The target is a DUF5615 domain-containing protein from Pseudomonadota: MKPALLVNENFPVPSLRRLRDAGLTVESVQEIMPGASDTAVMAHARQHRLWVVTFDRDYGELVFARGEPAPPAIVYLRQEAYPPARPAELILALLDEPERIAGKFVTVTQRSVRVRDLPAQQKSP

The starting binder is a nanobody, numbered sequentially along its chain: QVQLQESGGGLVQAGGSLRLSCAASGNLGRILEMGWYRQAPGKERELVAGIFSDGITNYADSVKGRFTISRDNAKNTVYLQMNSLKPEDTAVYYCAVFTIDVGDSIVFYDYWGQGTQVTVSS

Predicted starting complex, target first:
């Protein structure tokens, strides 16, 4: 079963449409929580078990350097310019094997994908 | 190795039609998208039309209703039917193929043809 996604505010509309047309459940920060902080976006994704898709490098700093609790997965698209539908094709291709992405911080560059374990979550009392 | 063989460009009067073809061969991996980009002198390369592996198409606004992209999956060939051509369509048209290779690591590839000139005279 494919995961549900939360695409961040700058995600291109043609890609959002493409993902939804492919049958994925996709929430958009621009649609449901415009202007929300990265911390609020991550909290929403954790609560609703959404995989975060973002162009924003700050998500890595939040989970790795600042210890913010992570959502189930983060996909960081690190390319400066994509054709508008290319982000959707990257995501759809990655989701053919979702086990490679679950629990990971995934960085997608122009030609390759780096995969890093998300930090273990600290249990609350 | 991957090869893209483009054909169909040329000179045509405004209002005319051309059909571009691009045959992809070699060890392509899994094709995610095939399409056409164009570049006019002094301008950046821009998407004209793309067709995804599931058959869904994507067009630049400037060509919608005039251009049609299609694909022959058996031949790994993509076509661009260009109707109602305008002088502003004059450009070098490039075939592009976007692929994924999934092994121990995941790698994406963009392959580009050498381009074919389309010139639309008024």
């Amino acid at each position: 079963m494919k995961p549900a996604l939360l695409v961040n505010e700058n995600f291109p509309v043609p890609s959002l449409r493409r993902l939804r047309d492919a049958g994925l459940t996709v929430e958009s920060v621009q649609e449901i929580m415009p202007g929300a902080s990265d911390t609020a976006v991550m909290a929403h994704a954790r609560q609703h078990r959404l995989w975060v898709v973002t162009f924003d490098r700050d998500y890595g700093e939040l989970v790795f350097a600042r210890g913010e609790p992570a959502p189930p997965a983060i996909v960081y698209l690190r390319q400066e310019a994509y054709p508008p539908a290319r982000p959707a094709e990257l995501i759809l291709a990655l989701l053919d094997e979702p086990e490679r992405i679950a629990g990971k911080f995934v960085t997608v560059t122009q030609r390759s994908v780096r995969v890093r374990d998300l930090p273990a979550q600290q249990k609350s009392p | 190795q991957v090869q893209l063989q483009e054909s169909g460009g040329g000179l045509v009067q405004a209002g005319g039609s051309l059909r571009l073809s691009c045959a992809a061969s070699g060890n392509l991996g899994r094709i995610l998208e095939m399409g056409w980009y164009r570049q006019a002198p002094g301008k950046e390369r821009e998407l004209v039309a793309g067709i995804f592996s599931d058959g869904i198409t994507n067009y630049a606004d400037s060509v919608k209703g005039r251009f049609t992209i299609s694909r022959d999956n058996a031949k790994n060939t993509v076509y661009l039917q260009m109707n109602s051509l305008k002088p502003e369509d004059t450009a070098v048209y490039y075939c592009a193929v976007f692929t994924i290779d999934v092994g121990d690591s995941i790698v994406f590839y963009d392959y580009w043809g050498q381009g074919t000139q389309v010139t639309v005279s008024s």

The site spans a helical surface and a neighbouring strand of the target. Its nonpolar part comprises Leu90, Ala93, Leu94, Val108 and Val113, while its charged residues include Arg18, Arg86, Glu89, Asp96 and Arg100. All three of the nanobody's binding loops, CDR1 to CDR3, reach it. The structures and changes in binding described here come from computation, not experiment. Each design is built on and compared with the best so far, called the template.

## Design 1: R30K + V107T

Arg30 in CDR1 forms a salt bridge with target Asp96, and Val107 in CDR3 grazes target Arg111 and Ser112. The pair of mutations is expected to leave affinity about the same, so the template stands. Lys30 keeps the bridge and Thr107 still brushes Arg111, suggesting that either positive side chain serves at position 30.

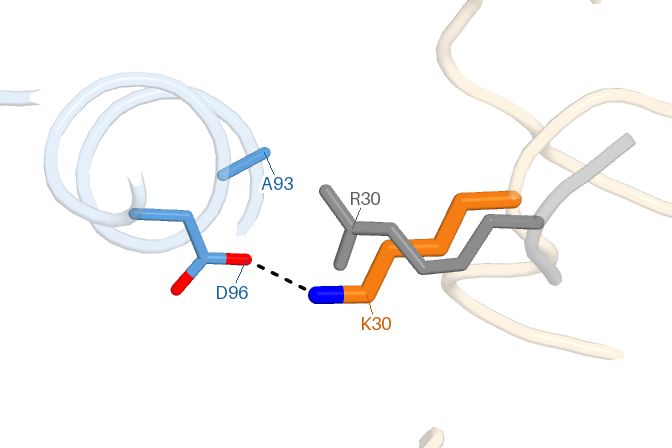
R30K near target Ala93 and Asp96, with the old side chain in gray, the new one in orange and target residues in blue. Here and below, any dashes link polar atoms that lie close in one sampled model; some don't hold up in repeat predictions, and the text doesn't count them.

## Design 2: I106T

Ile106 in CDR3 rests against target Leu94 and Val113, and its backbone hydrogen-bonds to that of Val113. Threonine is expected to reduce affinity and is not adopted. The complex can no longer be modelled reliably, probably because a smaller, polar side chain covers this hydrophobic patch poorly.

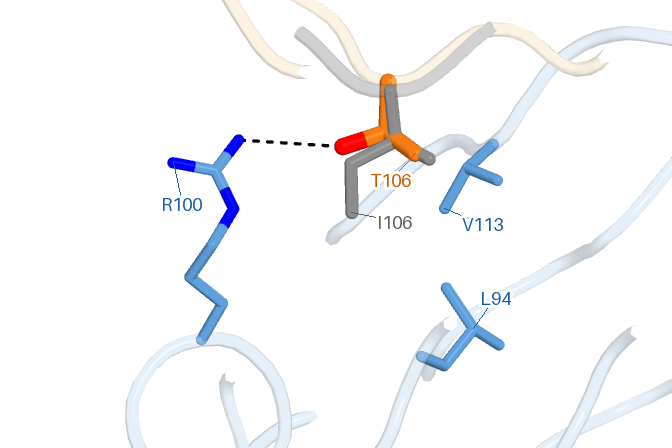
I106T with target Leu94, Arg100 and Val113.

## Design 3: V102T

Val102 in CDR3 lies in marginal contact with target Glu97 and Arg100. No appreciable change in affinity is expected, and the template is retained. Thr102 gains a backbone hydrogen bond to Arg100, which apparently adds little in this setting.

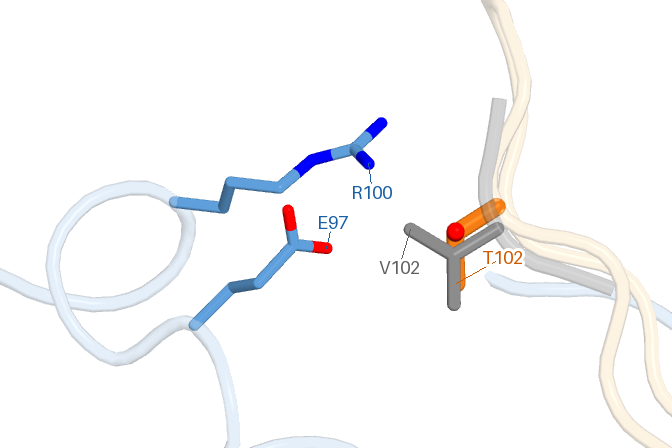
V102T with target Glu97 and Arg100.

## Design 4: L32I + I100M

Leu32 in CDR1 and Ile100 in CDR3 both lean on target Ala93. Together the mutations are expected to reduce affinity, and both are discarded. The binder's placement becomes uncertain. Since both replacements remain hydrophobic, shape may matter around the small alanine, though either could be responsible.

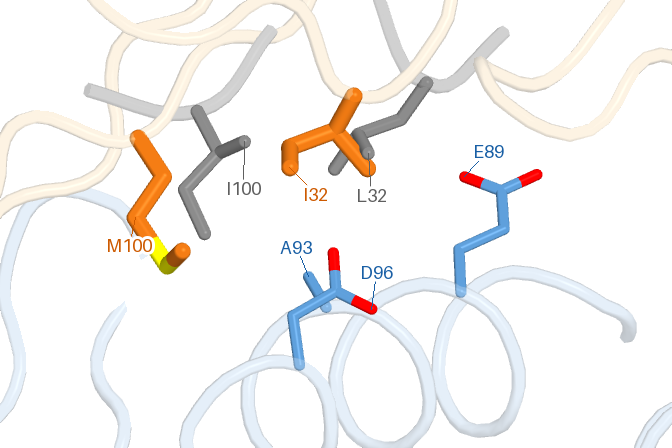
L32I + I100M with target Glu89, Ala93 and Asp96.

## Design 5: I56Q + Y109H

Ile56 in CDR2 only skims target Arg18, and Tyr109 in CDR3 has no lasting target contact. This design is expected to enhance affinity and becomes the template. Gln56 now lies against Arg18, while His109 remains out of steady contact. A flexible, polar glutamine plausibly suits the arginine better than isoleucine does, but its contribution is not isolated.

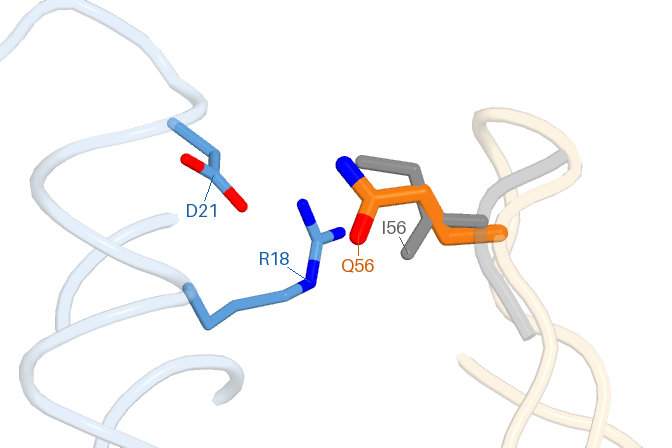
I56Q with target Arg18 and Asp21.

## Design 6: E33Y + F98W + G103D

Glu33 in CDR1 pairs with the charge of target Arg86. In CDR3, Phe98 sits against target Arg86 and Leu90, and the Gly103 backbone hydrogen-bonds to target Arg100. A large reduction in affinity is expected, so the template stays. No dependable binding geometry emerges. The lost salt bridge, the bulkier ring and the restriction of a flexible glycine could each contribute.

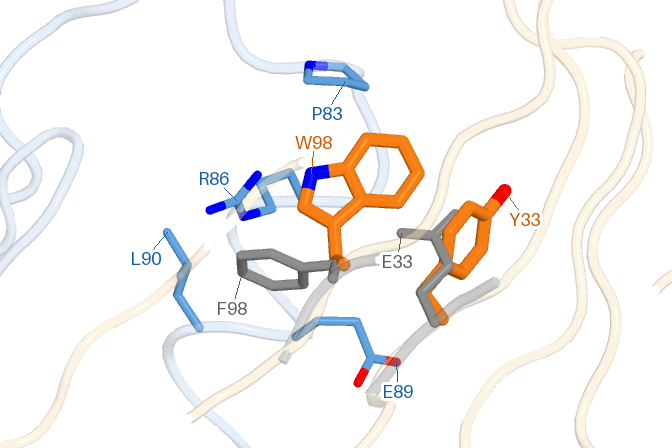
F98W and E33Y with target Pro83, Arg86, Glu89 and Leu90.

## Design 7: R30N + V107Y + F108E

Arg30 bridges to target Asp96, and Val107 grazes target Arg111. Phe108 in CDR3 covers target Leu90, Ala93 and Val113 and pairs its backbone with that of Arg111. The combination is expected to reduce affinity sharply and is dropped. The model cannot settle on a bound position. Placing a carboxylate on the nonpolar patch is a likely cause, although Asn30 also gives up a charge pair.

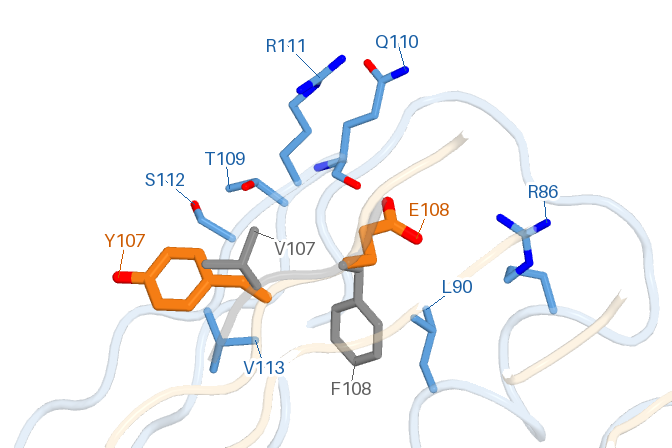
F108E and V107Y, overlaid on the template's pose, with target residues including Leu90, Arg111 and Val113.

## Design 8: N58Y

Asn58 in CDR2 makes no persistent contact with the target. Tyrosine here is expected to enhance affinity, giving a new template. Its ring only brushes target Pro83, but framework residue Leu47 now rests on that proline and forms a backbone hydrogen bond to target Tyr82. The benefit may therefore be largely indirect, through closer seating of the framework against this target loop.

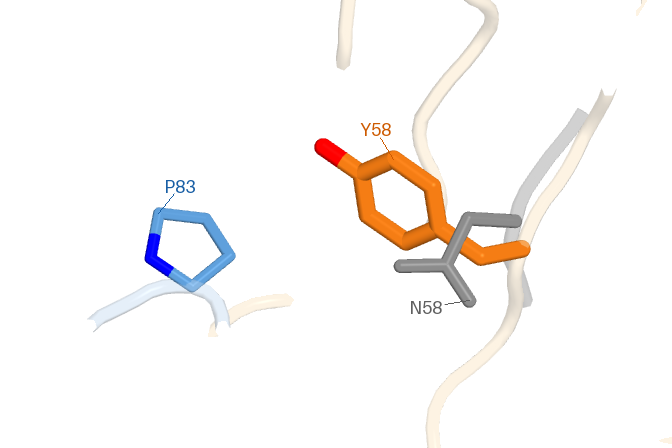
N58Y beside target Pro83.

## Design 9: L32W + F52R + D110Q

Leu32 contacts target Ala93, Phe52 in CDR2 lies across target Arg18, Ala85 and Glu89, and Asp110 in CDR3 forms a salt bridge with target Arg86. Affinity is expected to fall steeply, and none of the mutations is kept. The predicted arrangement is unreliable. Tryptophan may crowd Ala93, Arg52 may repel Arg18, and glutamine lacks the charge for the bridge.

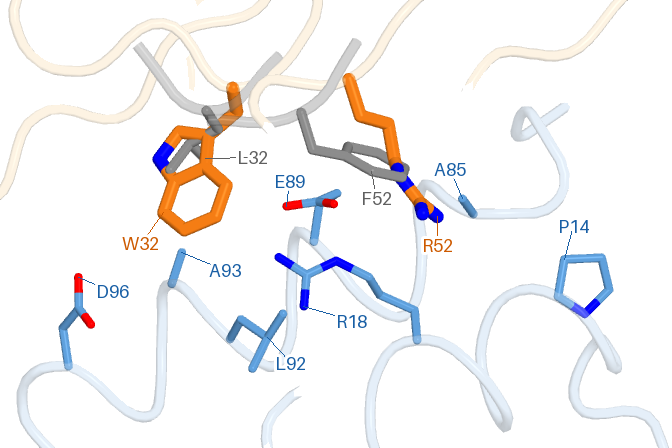
F52R and L32W with target residues including Arg18, Ala85, Glu89 and Ala93.

## Design 10: L32W + S105K + D110N

Leu32 and Asp110 engage target Ala93 and Arg86, whereas Ser105 in CDR3 has no steady partner. These mutations are expected to reduce affinity greatly, leaving the template unchanged. Again no credible complex is obtained. Designs 9 and 10 share Trp32 and a neutralized position 110, which casts suspicion on both without separating them.

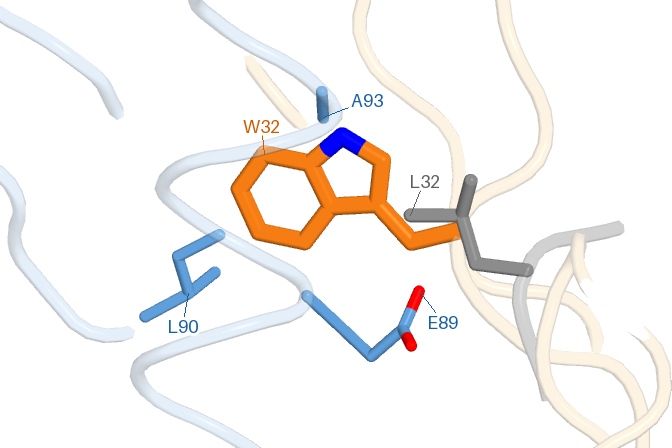
L32W with target Glu89, Leu90 and Ala93.

## Design 11: L32F + Y58W + G103N

Leu32 meets target Ala93, Tyr58 grazes target Pro83, and the Gly103 backbone bonds to target Arg100. The design is set aside, as it is expected to reduce affinity severely. Its docking is poorly defined. All three residues grow, so crowding is plausible, but it cannot be assigned to one position.

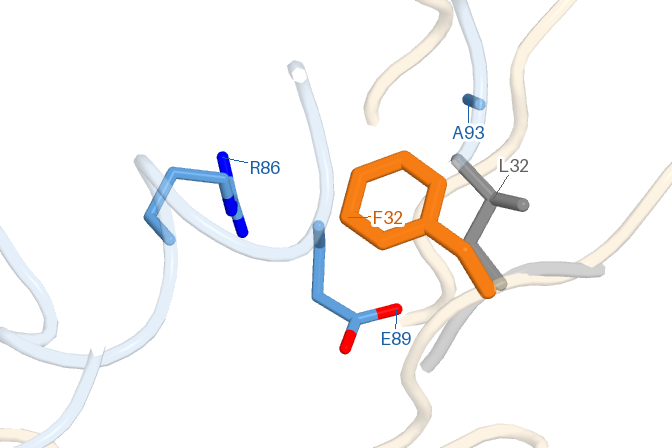
L32F, superimposed on the template's pose, with target Arg86, Glu89 and Ala93.

## Design 12: F52Y + D104E + V107T

Phe52 rests on target Arg18, Ala85 and Glu89, while CDR3 residues Asp104 and Val107 lightly touch target Arg100 and Arg111, respectively. The three mutations are expected to enhance affinity and enter the template together. Tyr52 stays on Arg18 and Glu89 but leaves Ala85, Glu104 still grazes Arg100, and Thr107 brushes Arg111 and Ser112. A hydroxyl may suit the charged surroundings of position 52, but these modest shifts do not clearly explain the gain.

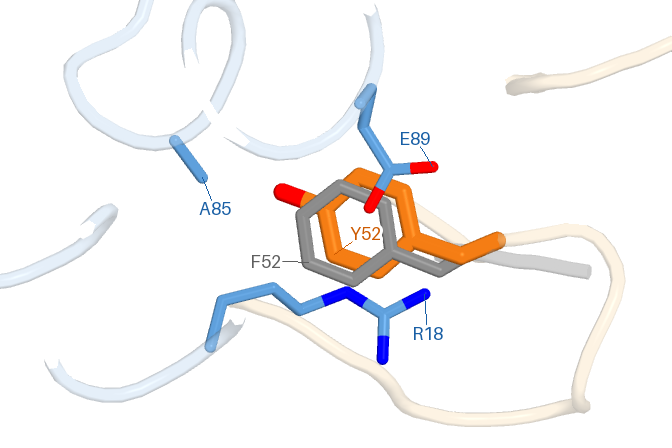
F52Y with target Arg18, Ala85 and Glu89.

## Design 13: S105E

In the current template, Ser105 makes glancing contact with target Arg100. Glutamate is expected to reduce affinity substantially, so serine remains. Glu105 finds no stable partner despite the nearby positive charge. The contacts do not account for so large a loss.

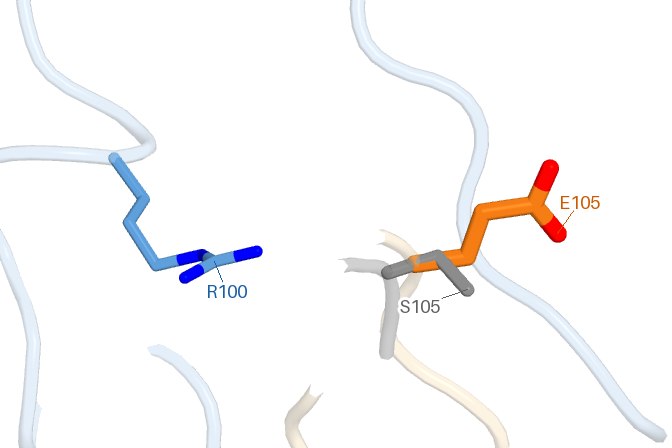
S105E near target Arg100.

## Design 14: I106G

Ile106 now lies against target Leu94, Arg100 and Val113, keeping its backbone bond to Val113. A large drop in affinity is expected with glycine, which is not carried forward. As with threonine, the binding mode is unresolved. Removing the side chain presumably uncovers the hydrophobic patch and may loosen the backbone pairing.

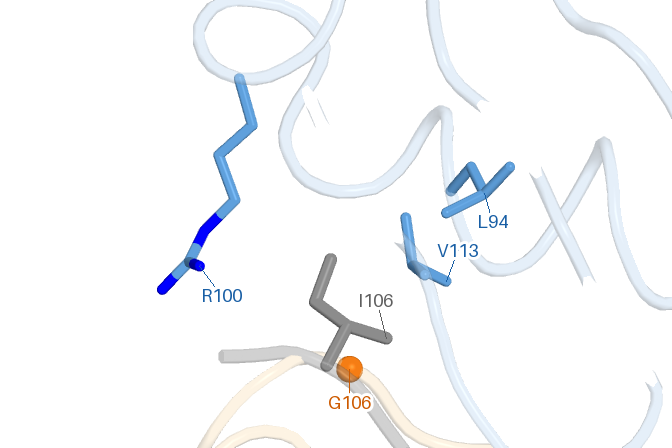
I106G, laid over the template's pose, with target Leu94, Arg100 and Val113.

## Design 15: Y52F + V102L

Tyr52 contacts target Arg18 and Glu89, and Val102 skims target Glu97 and Arg100. The pair is expected to reduce affinity, and the template holds. Leu102 gains packing against Glu97 and a backbone bond to Arg100, and binder Phe108 reaches target Ser112. However, Phe52 trades Arg18 for target Ala85, and binder Leu47 loses its packing against target Pro83. This is consistent with a useful Tyr52 hydroxyl, although Leu102 may be responsible instead.

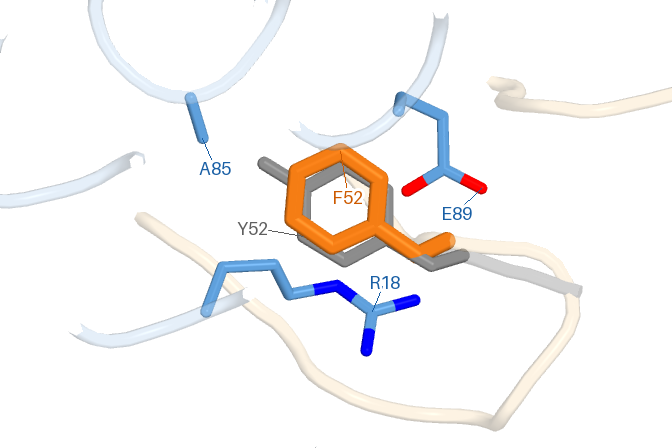
Y52F with target Arg18, Ala85 and Glu89.

## Design 16: F98D + E104Q

Phe98 covers target Arg86 and Leu90, and Glu104 sits at the edge of target Arg100. This combination is expected to reduce affinity markedly and is abandoned. No trustworthy complex results. Aspartate could in principle pair with Arg86, but it probably cannot replace a ring's nonpolar surface against Leu90. The charge lost at position 104 may also matter.

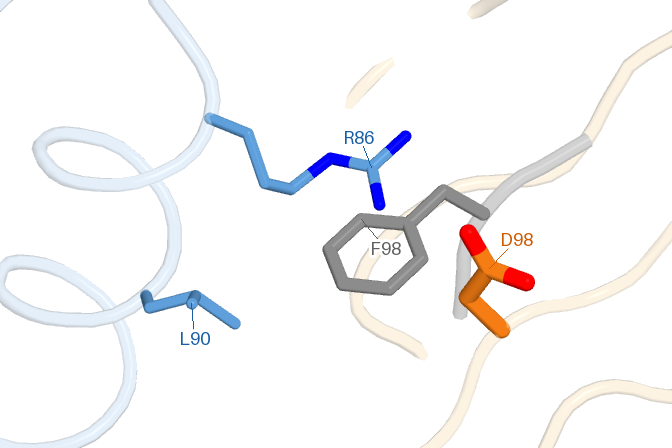
F98D with target Arg86 and Leu90.

## Design 17: I100V + V102T

Ile100 by now only grazes target Ala93, and Val102 brushes target Glu97 and Arg100. Enhanced affinity is expected, and the design becomes the template. Val100 has no steady target contact, Thr102 forms a backbone bond to Arg100, and binder Phe108 regains contact with Ala93. Because V102T alone made little difference in design 3, the gain may depend on the shorter residue at position 100 or on the mutations adopted since.

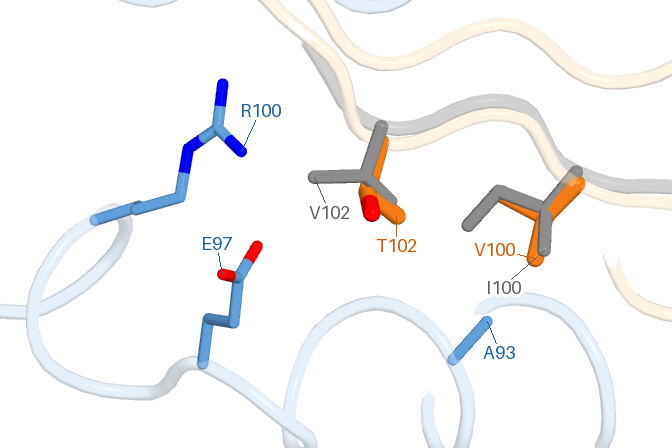
V102T + I100V with target Ala93, Glu97 and Arg100.

## Design 18: Y52Q + F98H

Tyr52 lies against target Arg18 and Glu89, and Phe98 against target Arg86 and Leu90. The mutations are expected to reduce affinity strongly, and neither is adopted. Gln52 hydrogen-bonds to Arg18, while His98 contacts and hydrogen-bonds to Arg86 and Glu89 but leaves Leu90. Binder Glu33 comes close to the like charge of Glu89, and binder Thr102 and Glu104 lose their backbone bonds to target Arg100. The new polar bonds apparently cannot repay these costs.

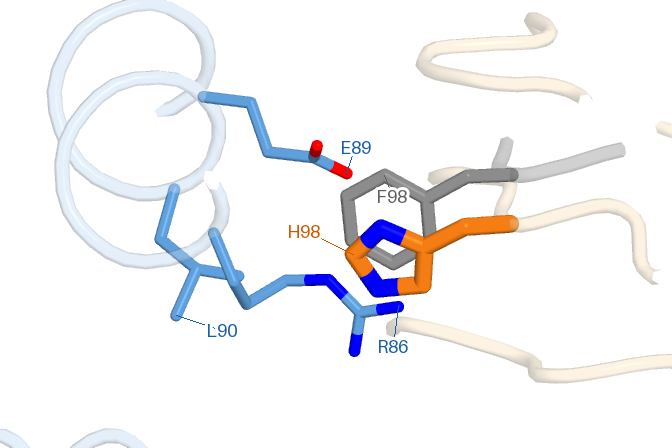
F98H with target Arg86, Glu89 and Leu90.

## The resulting design and the target's preferences

Design 17 is the best overall, with a confidently modelled interface and a predicted affinity far above that of the starting nanobody. It carries F52Y + I56Q + N58Y + I100V + V102T + D104E + V107T + Y109H.

Its sequence is: QVQLQESGGGLVQAGGSLRLSCAASGNLGRILEMGWYRQAPGKERELVAGIYSDGQTYYADSVKGRFTISRDNAKNTVYLQMNSLKPEDTAVYYCAVFTVDTGESITFHDYWGQGTQVTVSS

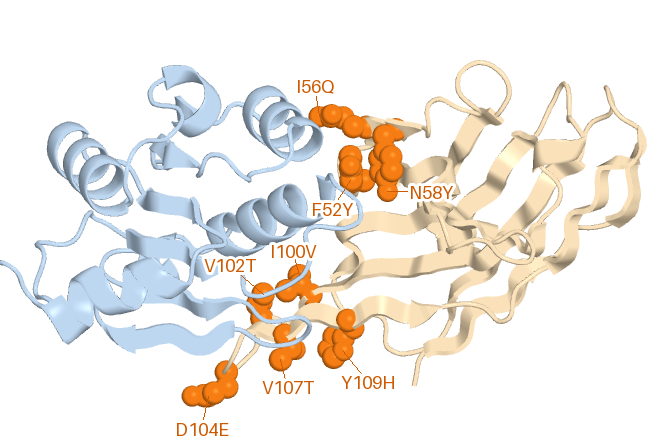
The whole final complex, with the target in pale blue, the binder in pale orange and side chains that differ from the start as orange spheres.

The predictions favor a hydrophobic core in CDR3, with Ile106 and Phe108 covering the target's nonpolar patch and pairing their backbones with its Val113 and Arg111. They also favor Phe98 against target Leu90 and Leu32 against target Ala93. Around this core, the preferred binder has a positive residue at position 30 for target Asp96, and Asp54 and Asp110 for target Arg18 and Arg86. Tyr52 lies across target Arg18 and Glu89, Tyr58 appears to help seat the framework on target Tyr82 and Pro83, and the backbone of binder residues 102 to 104 holds target Arg100.

The clearest changes to avoid, each tested alone, are glycine or threonine at binder position 106 and glutamate at 105. Evidence from combined mutations also argues, less firmly, against aromatic residues at 32, polar replacements for Phe98 or Phe108, and the loss of Gly103 or the charge at 110. Extra hydrogen bonds are not predicted to help when they come at the expense of nonpolar packing.